Interviewer: What are we looking at? The target is a DUF1735 domain-containing protein from Flammeovirga, possibly one domain of it, and the binder is an 88-residue minibinder.
Target sequence: MNKIKYIVIALMTMFFYSCNDMVSKDKFYTGDPLVSLSGDQQMLTLSSEPDQEIRLELTDSISISTPIDKPLTVQLKVDSTSFGNLGTDYTIQTDVKIAAGASYGYYKIVAKAIDPDLVSRTQLVIHIESCDQPNVIPGMMGIKKNNEDRRPRLKTYLFKY
Starting binder sequence: SLEDEVKAMSDEEKLARVVKLLEEDNWDEAKEFLVAVFKQEDFEQMMTLLNDAHYEMLELAEEEGEDPEEVKDAFEFIHPVLMEAESQ

The predicted pose of the binder on its target:
Amino acid sequence: MNKIKYIVIALMTMFFYSCNDMVSKDKFYTGDPLVSLSGDQQMLTLSSEPDQEIRLELTDSISISTPIDKPLTVQLKVDSTSFGNLGTDYTIQTDVKIAAGASYGYYKIVAKAIDPDLVSRTQLVIHIESCDQPNVIPGMMGIKKNNEDRRPRLKTYLFKY
Amino acid sequence: SLEDEVKAMSDEEKLARVVKLLEEDNWDEAKEFLVAVFKQEDFEQMMTLLNDAHYEMLELAEEEGEDPEEVKDAFEFIHPVLMEAESQ
Repeated sequence: MNKIKYIVIALMTMFFYSCNDMVSKDKFYTGDPLVSLSGDQQMLTLSSEPDQEIRLELTDSISISTPIDKPLTVQLKVDSTSFGNLGTDYTIQTDVKIAAGASYGYYKIVAKAIDPDLVSRTQLVIHIESCDQPNVIPGMMGIKKNNEDRRPRLKTYLFKY
Repeated sequence: SLEDEVKAMSDEEKLARVVKLLEEDNWDEAKEFLVAVFKQEDFEQMMTLLNDAHYEMLELAEEEGEDPEEVKDAFEFIHPVLMEAESQ
């Protein structure tokens, strides 16, 4: 059964790999300009007011390691490791602008009609797809390979209700 | 108690027990056991390793010409178990 095979592989990874300390505070990135998401993962605790549906409105950021003197557009995409369904209608702003000389750009994720039974079985992953300036690096992959500075190309959103 | 039993088990024993339960089609018992296992672990570390494994599984499925939906199904089994352990 291919499903059991993949469950076993995942559990082997989780049980038998040492994970280096994910907090590496002692080094700063010094290479070419690099854009990154604000962290590797974030747990969002959802709630609703009485008589209102559960919804999500999140503003998050992309940073650039060294501001550049040209405007930059960073394209985001929903990553294929995303799964589950908080609802059928959510909007992710995928074109993130960083003004010339600025250190940050911002994007919004809005989800409506969130089903409380699906929240804990949903993972939303966003990745940096591309940048419109050729010398700007679109984040770093492989957290385990570069434990010195967390400049992630992907961010995982997890949910509790 | 299951939690006390888990504390006494090595990682190899934990994996072997999950494999046995899944091969015996005891999916609910496998979930219950894994919740107990994950409650003993650091949630952020386990979620990071799970997401890293997800990428490795997608690469493996592509190399072997297997349907990536099989990978998604496996991840959709483990992820809620880890989330439940955190919520307890």

Designer: DUF stands for "domain of unknown function", so the useful starting point is the surface. The site centers on a greasy helix near the target's start, with Ile4, Ile7, Leu11, Met14 and Phe15 on offer and Lys3 and Lys5 adding positive charge. Beside it lie strand residues such as Met43 and Leu158, and loops carrying Asp79, Thr81, Phe83 and Arg121.

Interviewer: And how does the starting binder meet that surface?

Designer: With four helices, numbered 2 to 5. The binder's Leu22 and Trp27 sit on the target's Ile4 and Ile7, while its Phe43 and Met83 cover the target's Met43 and Leu158. At the edge, the binder's Glu64 and Glu66 pair with the target's Lys5. Everything here is computed: each structure and each outcome is a prediction model's reading of the interface, not a laboratory measurement.

Interviewer: Start with P80V, in helix 5 of the binder, where Pro80 rests on the target's Arg121. Should this swap be considered a gain-of-binding variant?

Designer: Yes, it is predicted to gain binding. Val80 still rests on the target's Arg121, so the direct contact hardly explains the gain. Elsewhere, the binder's Phe38 picks up the target's Leu11 and Phe15, and its His54 reaches the target's Phe83, while Met83 lets go of the target's Ser120. One plausible reason is that valine suits a helix better than proline does. V80 joins the parent sequence.

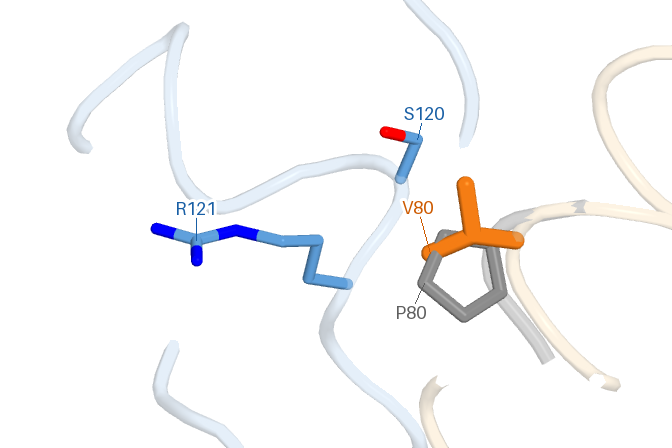
Close-up of P80V, with the old side chain in gray, the new one in orange and the target's Ser120 and Arg121 in blue. Only one of the repeated predictions is pictured each time, with dashes for its possible hydrogen bonds; the description keeps to bonds found in a majority of the models.

Interviewer: The next candidate carries two swaps, L49R in helix 4 and E70D in helix 5. With respect to the target, does it bind more tightly than the parent sequence?

Designer: No; binding is predicted to be weaker. Arg49 keeps Leu49's packing on the target's Met14 and Tyr17 and adds a hydrogen bond to the backbone of Met14. Asp70 still touches the target's Asn2 and Tyr6, but Glu70's hydrogen bond to Asn2 is gone, perhaps because aspartate is shorter. The binder's Leu58 also loses the target's Ser80 and Thr81. The swaps came together, so neither can be blamed alone. Both are dropped.

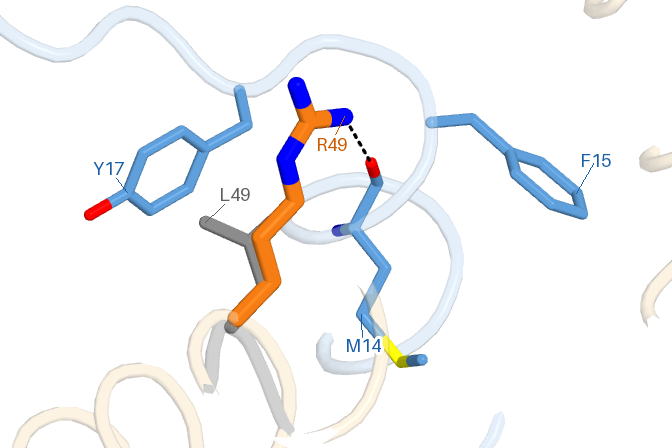
Close-up of L49R, with the target's Met14, Phe15 and Tyr17 drawn.

Interviewer: Quick sanity check on E23D, in helix 2: gain, loss, or wash?

Designer: A wash, by prediction. Glu23 has no lasting contact with the target, and Asp23 only grazes the target's Ile4. The charge is unchanged and the side chain is slightly shorter, so there is probably little here for the interface to notice. The parent sequence keeps Glu23.

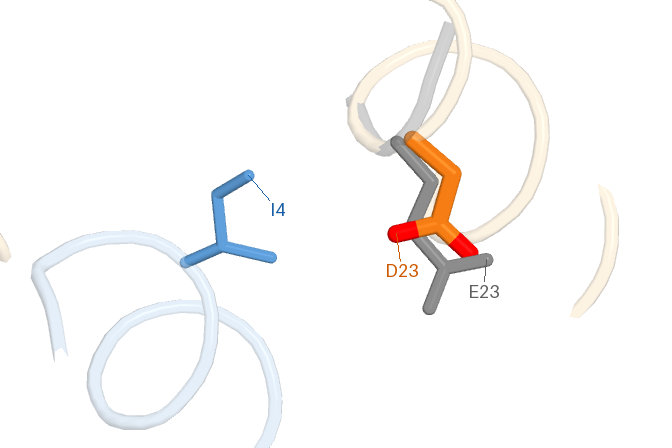
Close-up of E23D, with the target's Ile4 drawn.

Interviewer: Verdict on Y55R? Tyr55 is in helix 4, against the target's Thr81.

Designer: Beneficial, and by a large margin in the predictions. Arg55 holds on to the target's Thr81 and adds packing on Leu154. Nearby, the binder's Thr48 gains a hydrogen bond to the target's Gln41. The target's acidic Asp79 is close too, so a positive charge probably suits this spot better than a neutral ring. R55 is carried forward.

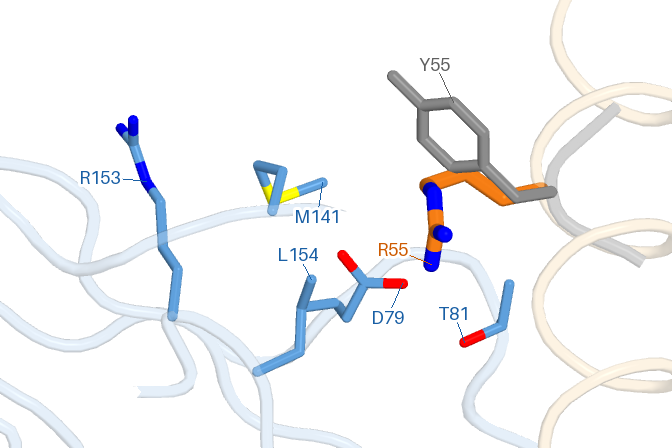
Close-up of Y55R, with the target's Asp79, Thr81, Met141, Arg153 and Leu154 drawn.

Interviewer: K20E reverses a charge in helix 2. Should it be considered a gain-of-binding variant?

Designer: No, binding is predicted to be neutral. Neither Lys20 nor Glu20 makes a lasting contact with the target. Even a full charge reversal seems to matter little this far from the partner. Lys20 stays in the parent sequence.

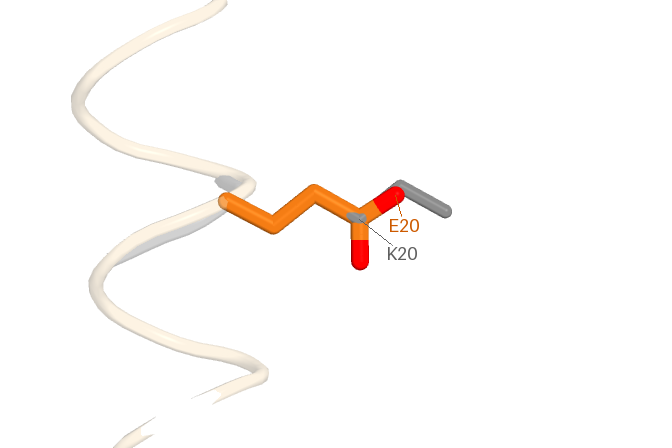
Close-up of K20E, where no target residue is close enough to be drawn.

Interviewer: Now a pair: E66Q, in the loop before helix 5, and V80F, at the position that changed earlier. With respect to the target, does this candidate bind more tightly than the parent sequence?

Designer: No; binding is predicted to be far weaker. Glu66 hydrogen-bonds to the target's Tyr6, and Gln66 has no lasting contact at all. Phe80 still rests on the target's Arg121, as Val80 does. The whole binder also settles differently: its Leu15 trades the target's Leu11 for Thr13 and Phe16. Losing Glu66's negative charge near the target's Lys5 may hurt, but this pair alone can't separate the two swaps. The parent sequence stands.

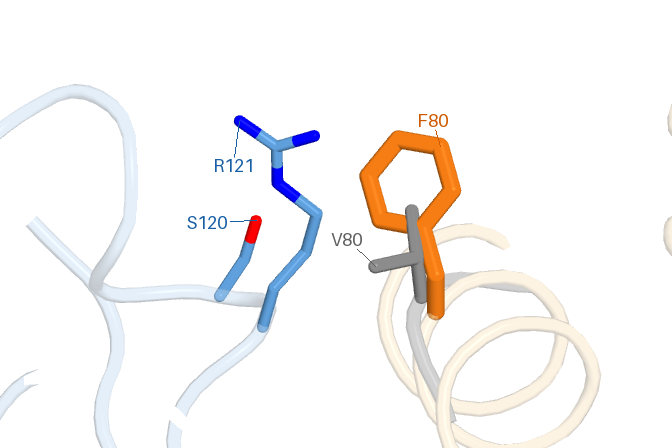
Close-up of V80F, with the target's Ser120 and Arg121 drawn.

Interviewer: Quick sanity check on E44S, in helix 4: gain, loss, or wash?

Designer: A wash in the predictions. Glu44 and Ser44 both make only slight contact with the target's Gln41. The binder's Leu82 loses its packing on the target's Met14, yet the outcome doesn't move. With so light a touch, the side chain's size and charge probably count for little. Glu44 remains.

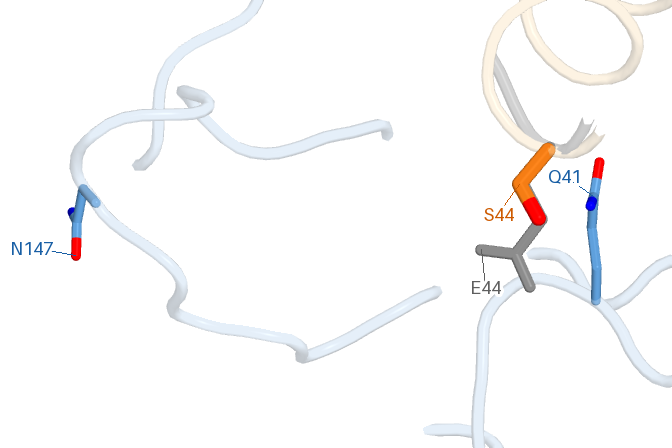
Close-up of E44S, with the target's Gln41 and Asn147 drawn.

Interviewer: Verdict on M83K? Met83 is in helix 5, on the target's Met43 and Leu158.

Designer: Detrimental, and predicted to be severely so. Lys83 gives up both of those greasy contacts and packs on the target's Ser120 instead. The binder's Leu58 also loses the target's Thr81. The likely reason is that a charged side chain is a poor replacement for methionine against nonpolar neighbors. Met83 is kept.

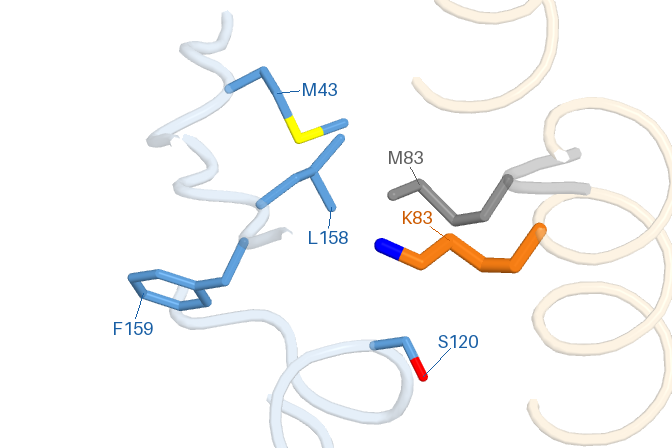
Close-up of M83K, with the target's Met43, Ser120, Leu158 and Phe159 drawn.

Interviewer: Back to the loop, with a single swap this time: E66Y. Should it be considered a gain-of-binding variant?

Designer: No, it is predicted to lose binding. Tyr66 has no lasting contact with the target, so Glu66's hydrogen bond to the target's Tyr6 disappears. The binder shifts much as it does with the E66Q and V80F pair, its Leu15 again moving from the target's Leu11 to Thr13 and Phe16. Tyrosine is bulky but lacks glutamate's negative charge, which may be what this spot needs. Glu66 stays.

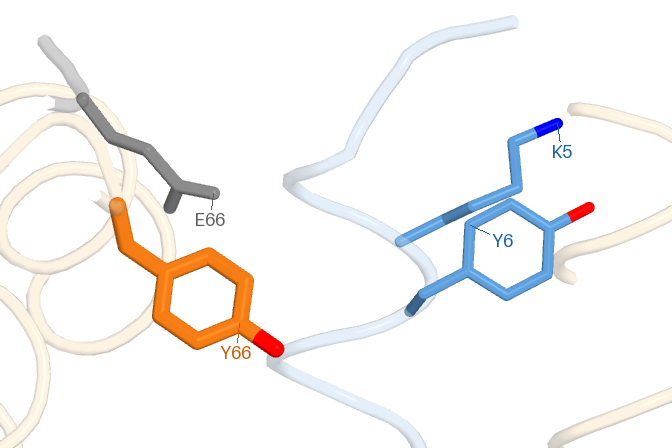
Close-up of E66Y, with the target's Lys5 and Tyr6 drawn.

Interviewer: And E66W, a larger aromatic at the same position? With respect to the target, does it bind more tightly than the parent sequence?

Designer: No; binding is predicted to be far weaker. Trp66 only brushes the target's Lys3, the hydrogen bond to the target's Tyr6 is lost, and the same shift appears. Neither aromatic makes up for the missing glutamate, which fits the idea that charge matters more than bulk here. The parent sequence is unchanged.

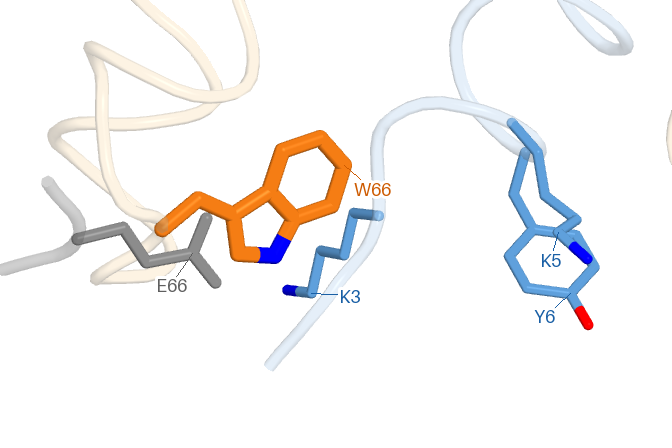
Close-up of E66W, with the target's Lys3, Lys5 and Tyr6 drawn.

Interviewer: Another pair: M57A in helix 4 and E76Q in helix 5. Quick sanity check: gain, loss, or wash?

Designer: A gain, by prediction. Ala57 keeps the target's Tyr6 but gives up Ile9. Gln76 swaps Glu76's salt bridge with the target's Arg121 for packing on that residue and a hydrogen bond to its backbone, and it still covers the target's Phe83. Around them, the binder's Glu64 forms a salt bridge with the target's Lys5, and its Glu70 hydrogen-bonds to the backbone of the target's Asn2 and Lys3. The contacts don't show which swap deserves the credit. Both A57 and Q76 enter the parent sequence.

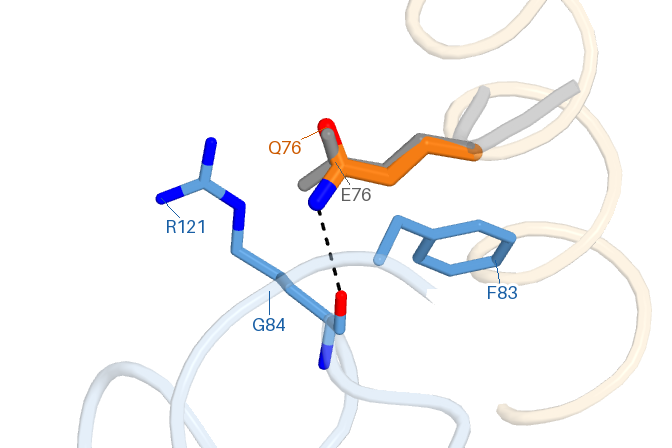
Close-up of E76Q, with the target's Phe83, Gly84 and Arg121 drawn.

Interviewer: Verdict on E12V? Glu12 is in helix 2, on the target's Phe16.

Designer: Neutral, as predicted. Val12 packs on the target's Phe16 just as Glu12 does. Farther off, the binder's Glu56 loses a salt bridge with the target's Lys25, without visible cost. A nonpolar side chain might be expected to please a phenylalanine, but no benefit shows. Glu12 stays.

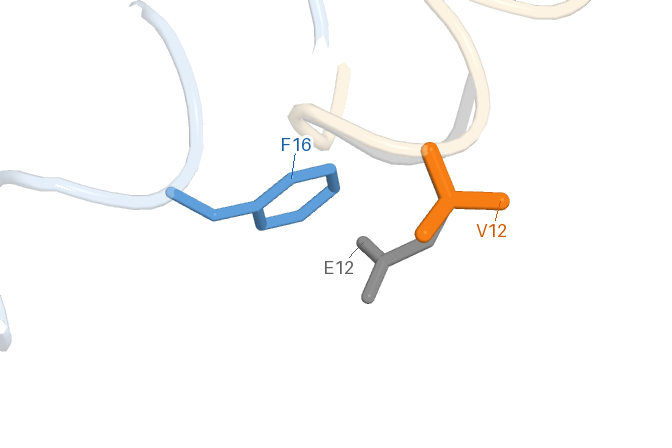
Close-up of E12V, with the target's Phe16 drawn.

Interviewer: F75K, in helix 5, replaces an aromatic that packs on the target's Ala10. Should it be considered a gain-of-binding variant?

Designer: No, it is predicted to lose binding, and heavily. The model can't settle on a position for Lys75, so no replacement contact can be read with any confidence. Phe75 offers a broad nonpolar surface to the target's Ala10, and a charged lysine probably can't stand in for it. Phe75 is retained.

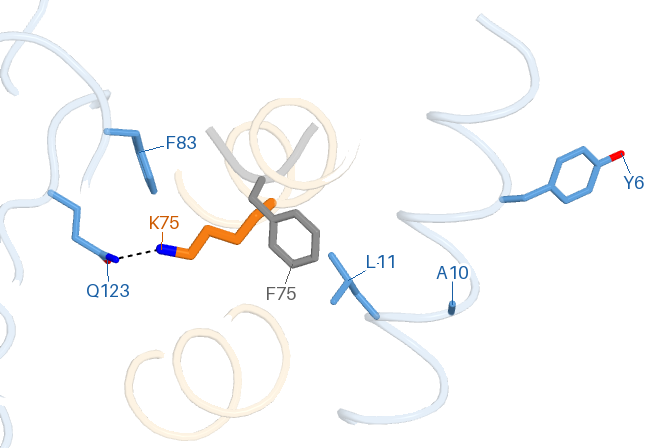
Close-up of F75K, with the target's Tyr6, Ala10, Leu11, Phe83 and Gln123 drawn.

Interviewer: With respect to the target, does the K72M variant, also in helix 5, bind more tightly than the parent sequence?

Designer: No, binding is predicted to be essentially unchanged. Lys72 skims the target's Ser80 and Ser82, whereas Met72 packs on the target's Phe83. That nonpolar contact looks sensible, but it apparently adds too little to register. Lys72 remains.

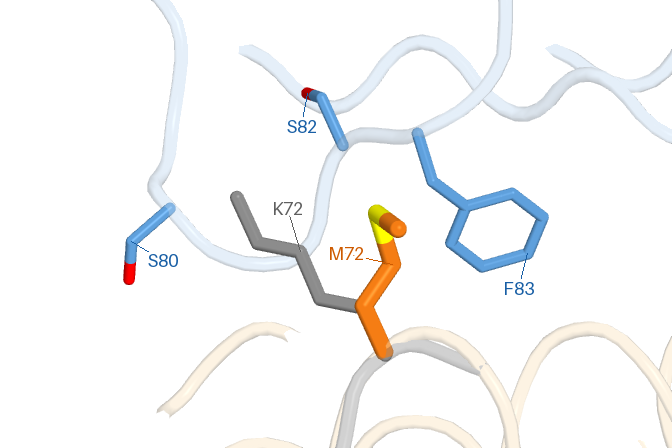
Close-up of K72M, with the target's Ser80, Ser82 and Phe83 drawn.

Interviewer: Quick sanity check on E44M with E64D, both in helix 4: gain, loss, or wash?

Designer: A wash, by prediction. Met44 packs on the target's Gln41 and makes a hydrogen bond to it through its own backbone. Asp64, shorter than glutamate, barely meets the target's Lys5, so Glu64's salt bridge is lost. The two effects may offset each other, but the pair can't prove it. Neither swap is adopted.

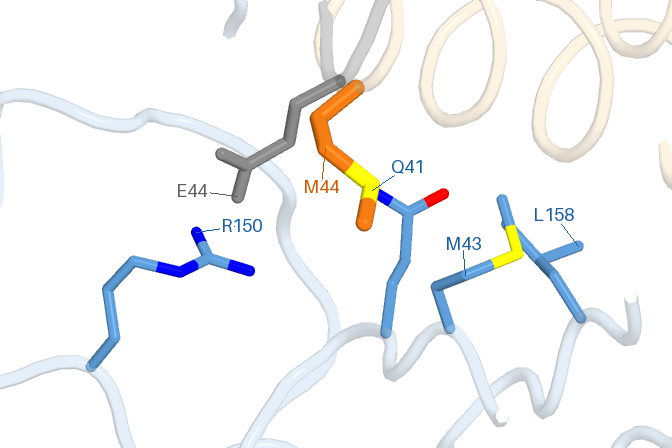
Close-up of E44M, with the target's Gln41, Met43, Arg150 and Leu158 drawn.

Interviewer: So which design ends up on top?

Designer: The one combining P80V, Y55R, M57A and E76Q, predicted to be far better than the start. In its modelled complex, Arg55 also forms a salt bridge with the target's Asp79.
Final binder sequence: SLEDEVKAMSDEEKLARVVKLLEEDNWDEAKEFLVAVFKQEDFEQMMTLLNDAHREALELAEEEGEDPEEVKDAFQFIHVVLMEAESQ

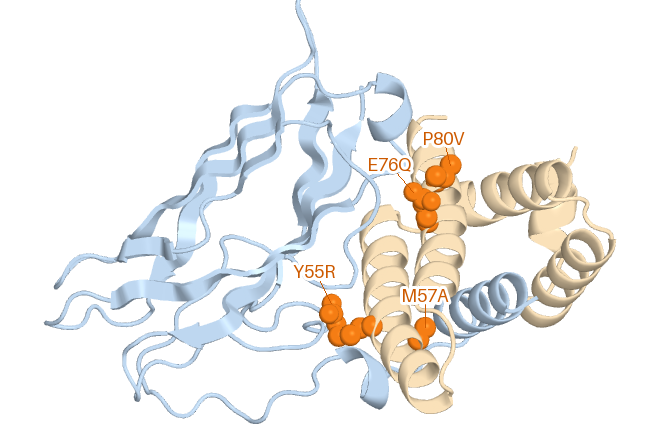
The whole final complex, with the target in pale blue, the binder in pale orange and the side chains that differ from the start as orange spheres.

Interviewer: What does this target want from a binder, then?

Designer: The predictions favor nonpolar side chains over the greasy helix and the neighboring strands. Met83 and Phe75 are the tested cases, and lysine is costly at both. Leu22, Trp27, Phe38 and Phe43 appear to do similar work, judging by contacts alone, since none of them is varied.

Position 66 favors glutamate, near the target's Lys5 and Tyr6. Tyrosine and tryptophan both do worse there, and glutamine fails too, though only alongside V80F. Position 55 favors arginine over tyrosine, beside the target's Asp79, Thr81 and Leu154. At position 80, valine beats proline, while phenylalanine remains unresolved because it is seen only with E66Q.

Ala57 and Gln76 help as a pair, with the credit unassigned. Likewise, L49R with E70D is best avoided as a pair, without convicting either swap. Positions 12, 20, 23 and 72 tolerate the swaps tried, as does 44 with serine, so they look like poor places to seek large gains. In short, the predictions favor keeping the greasy core greasy, matching charges at the rim, and avoiding lysine where the target offers only nonpolar surface.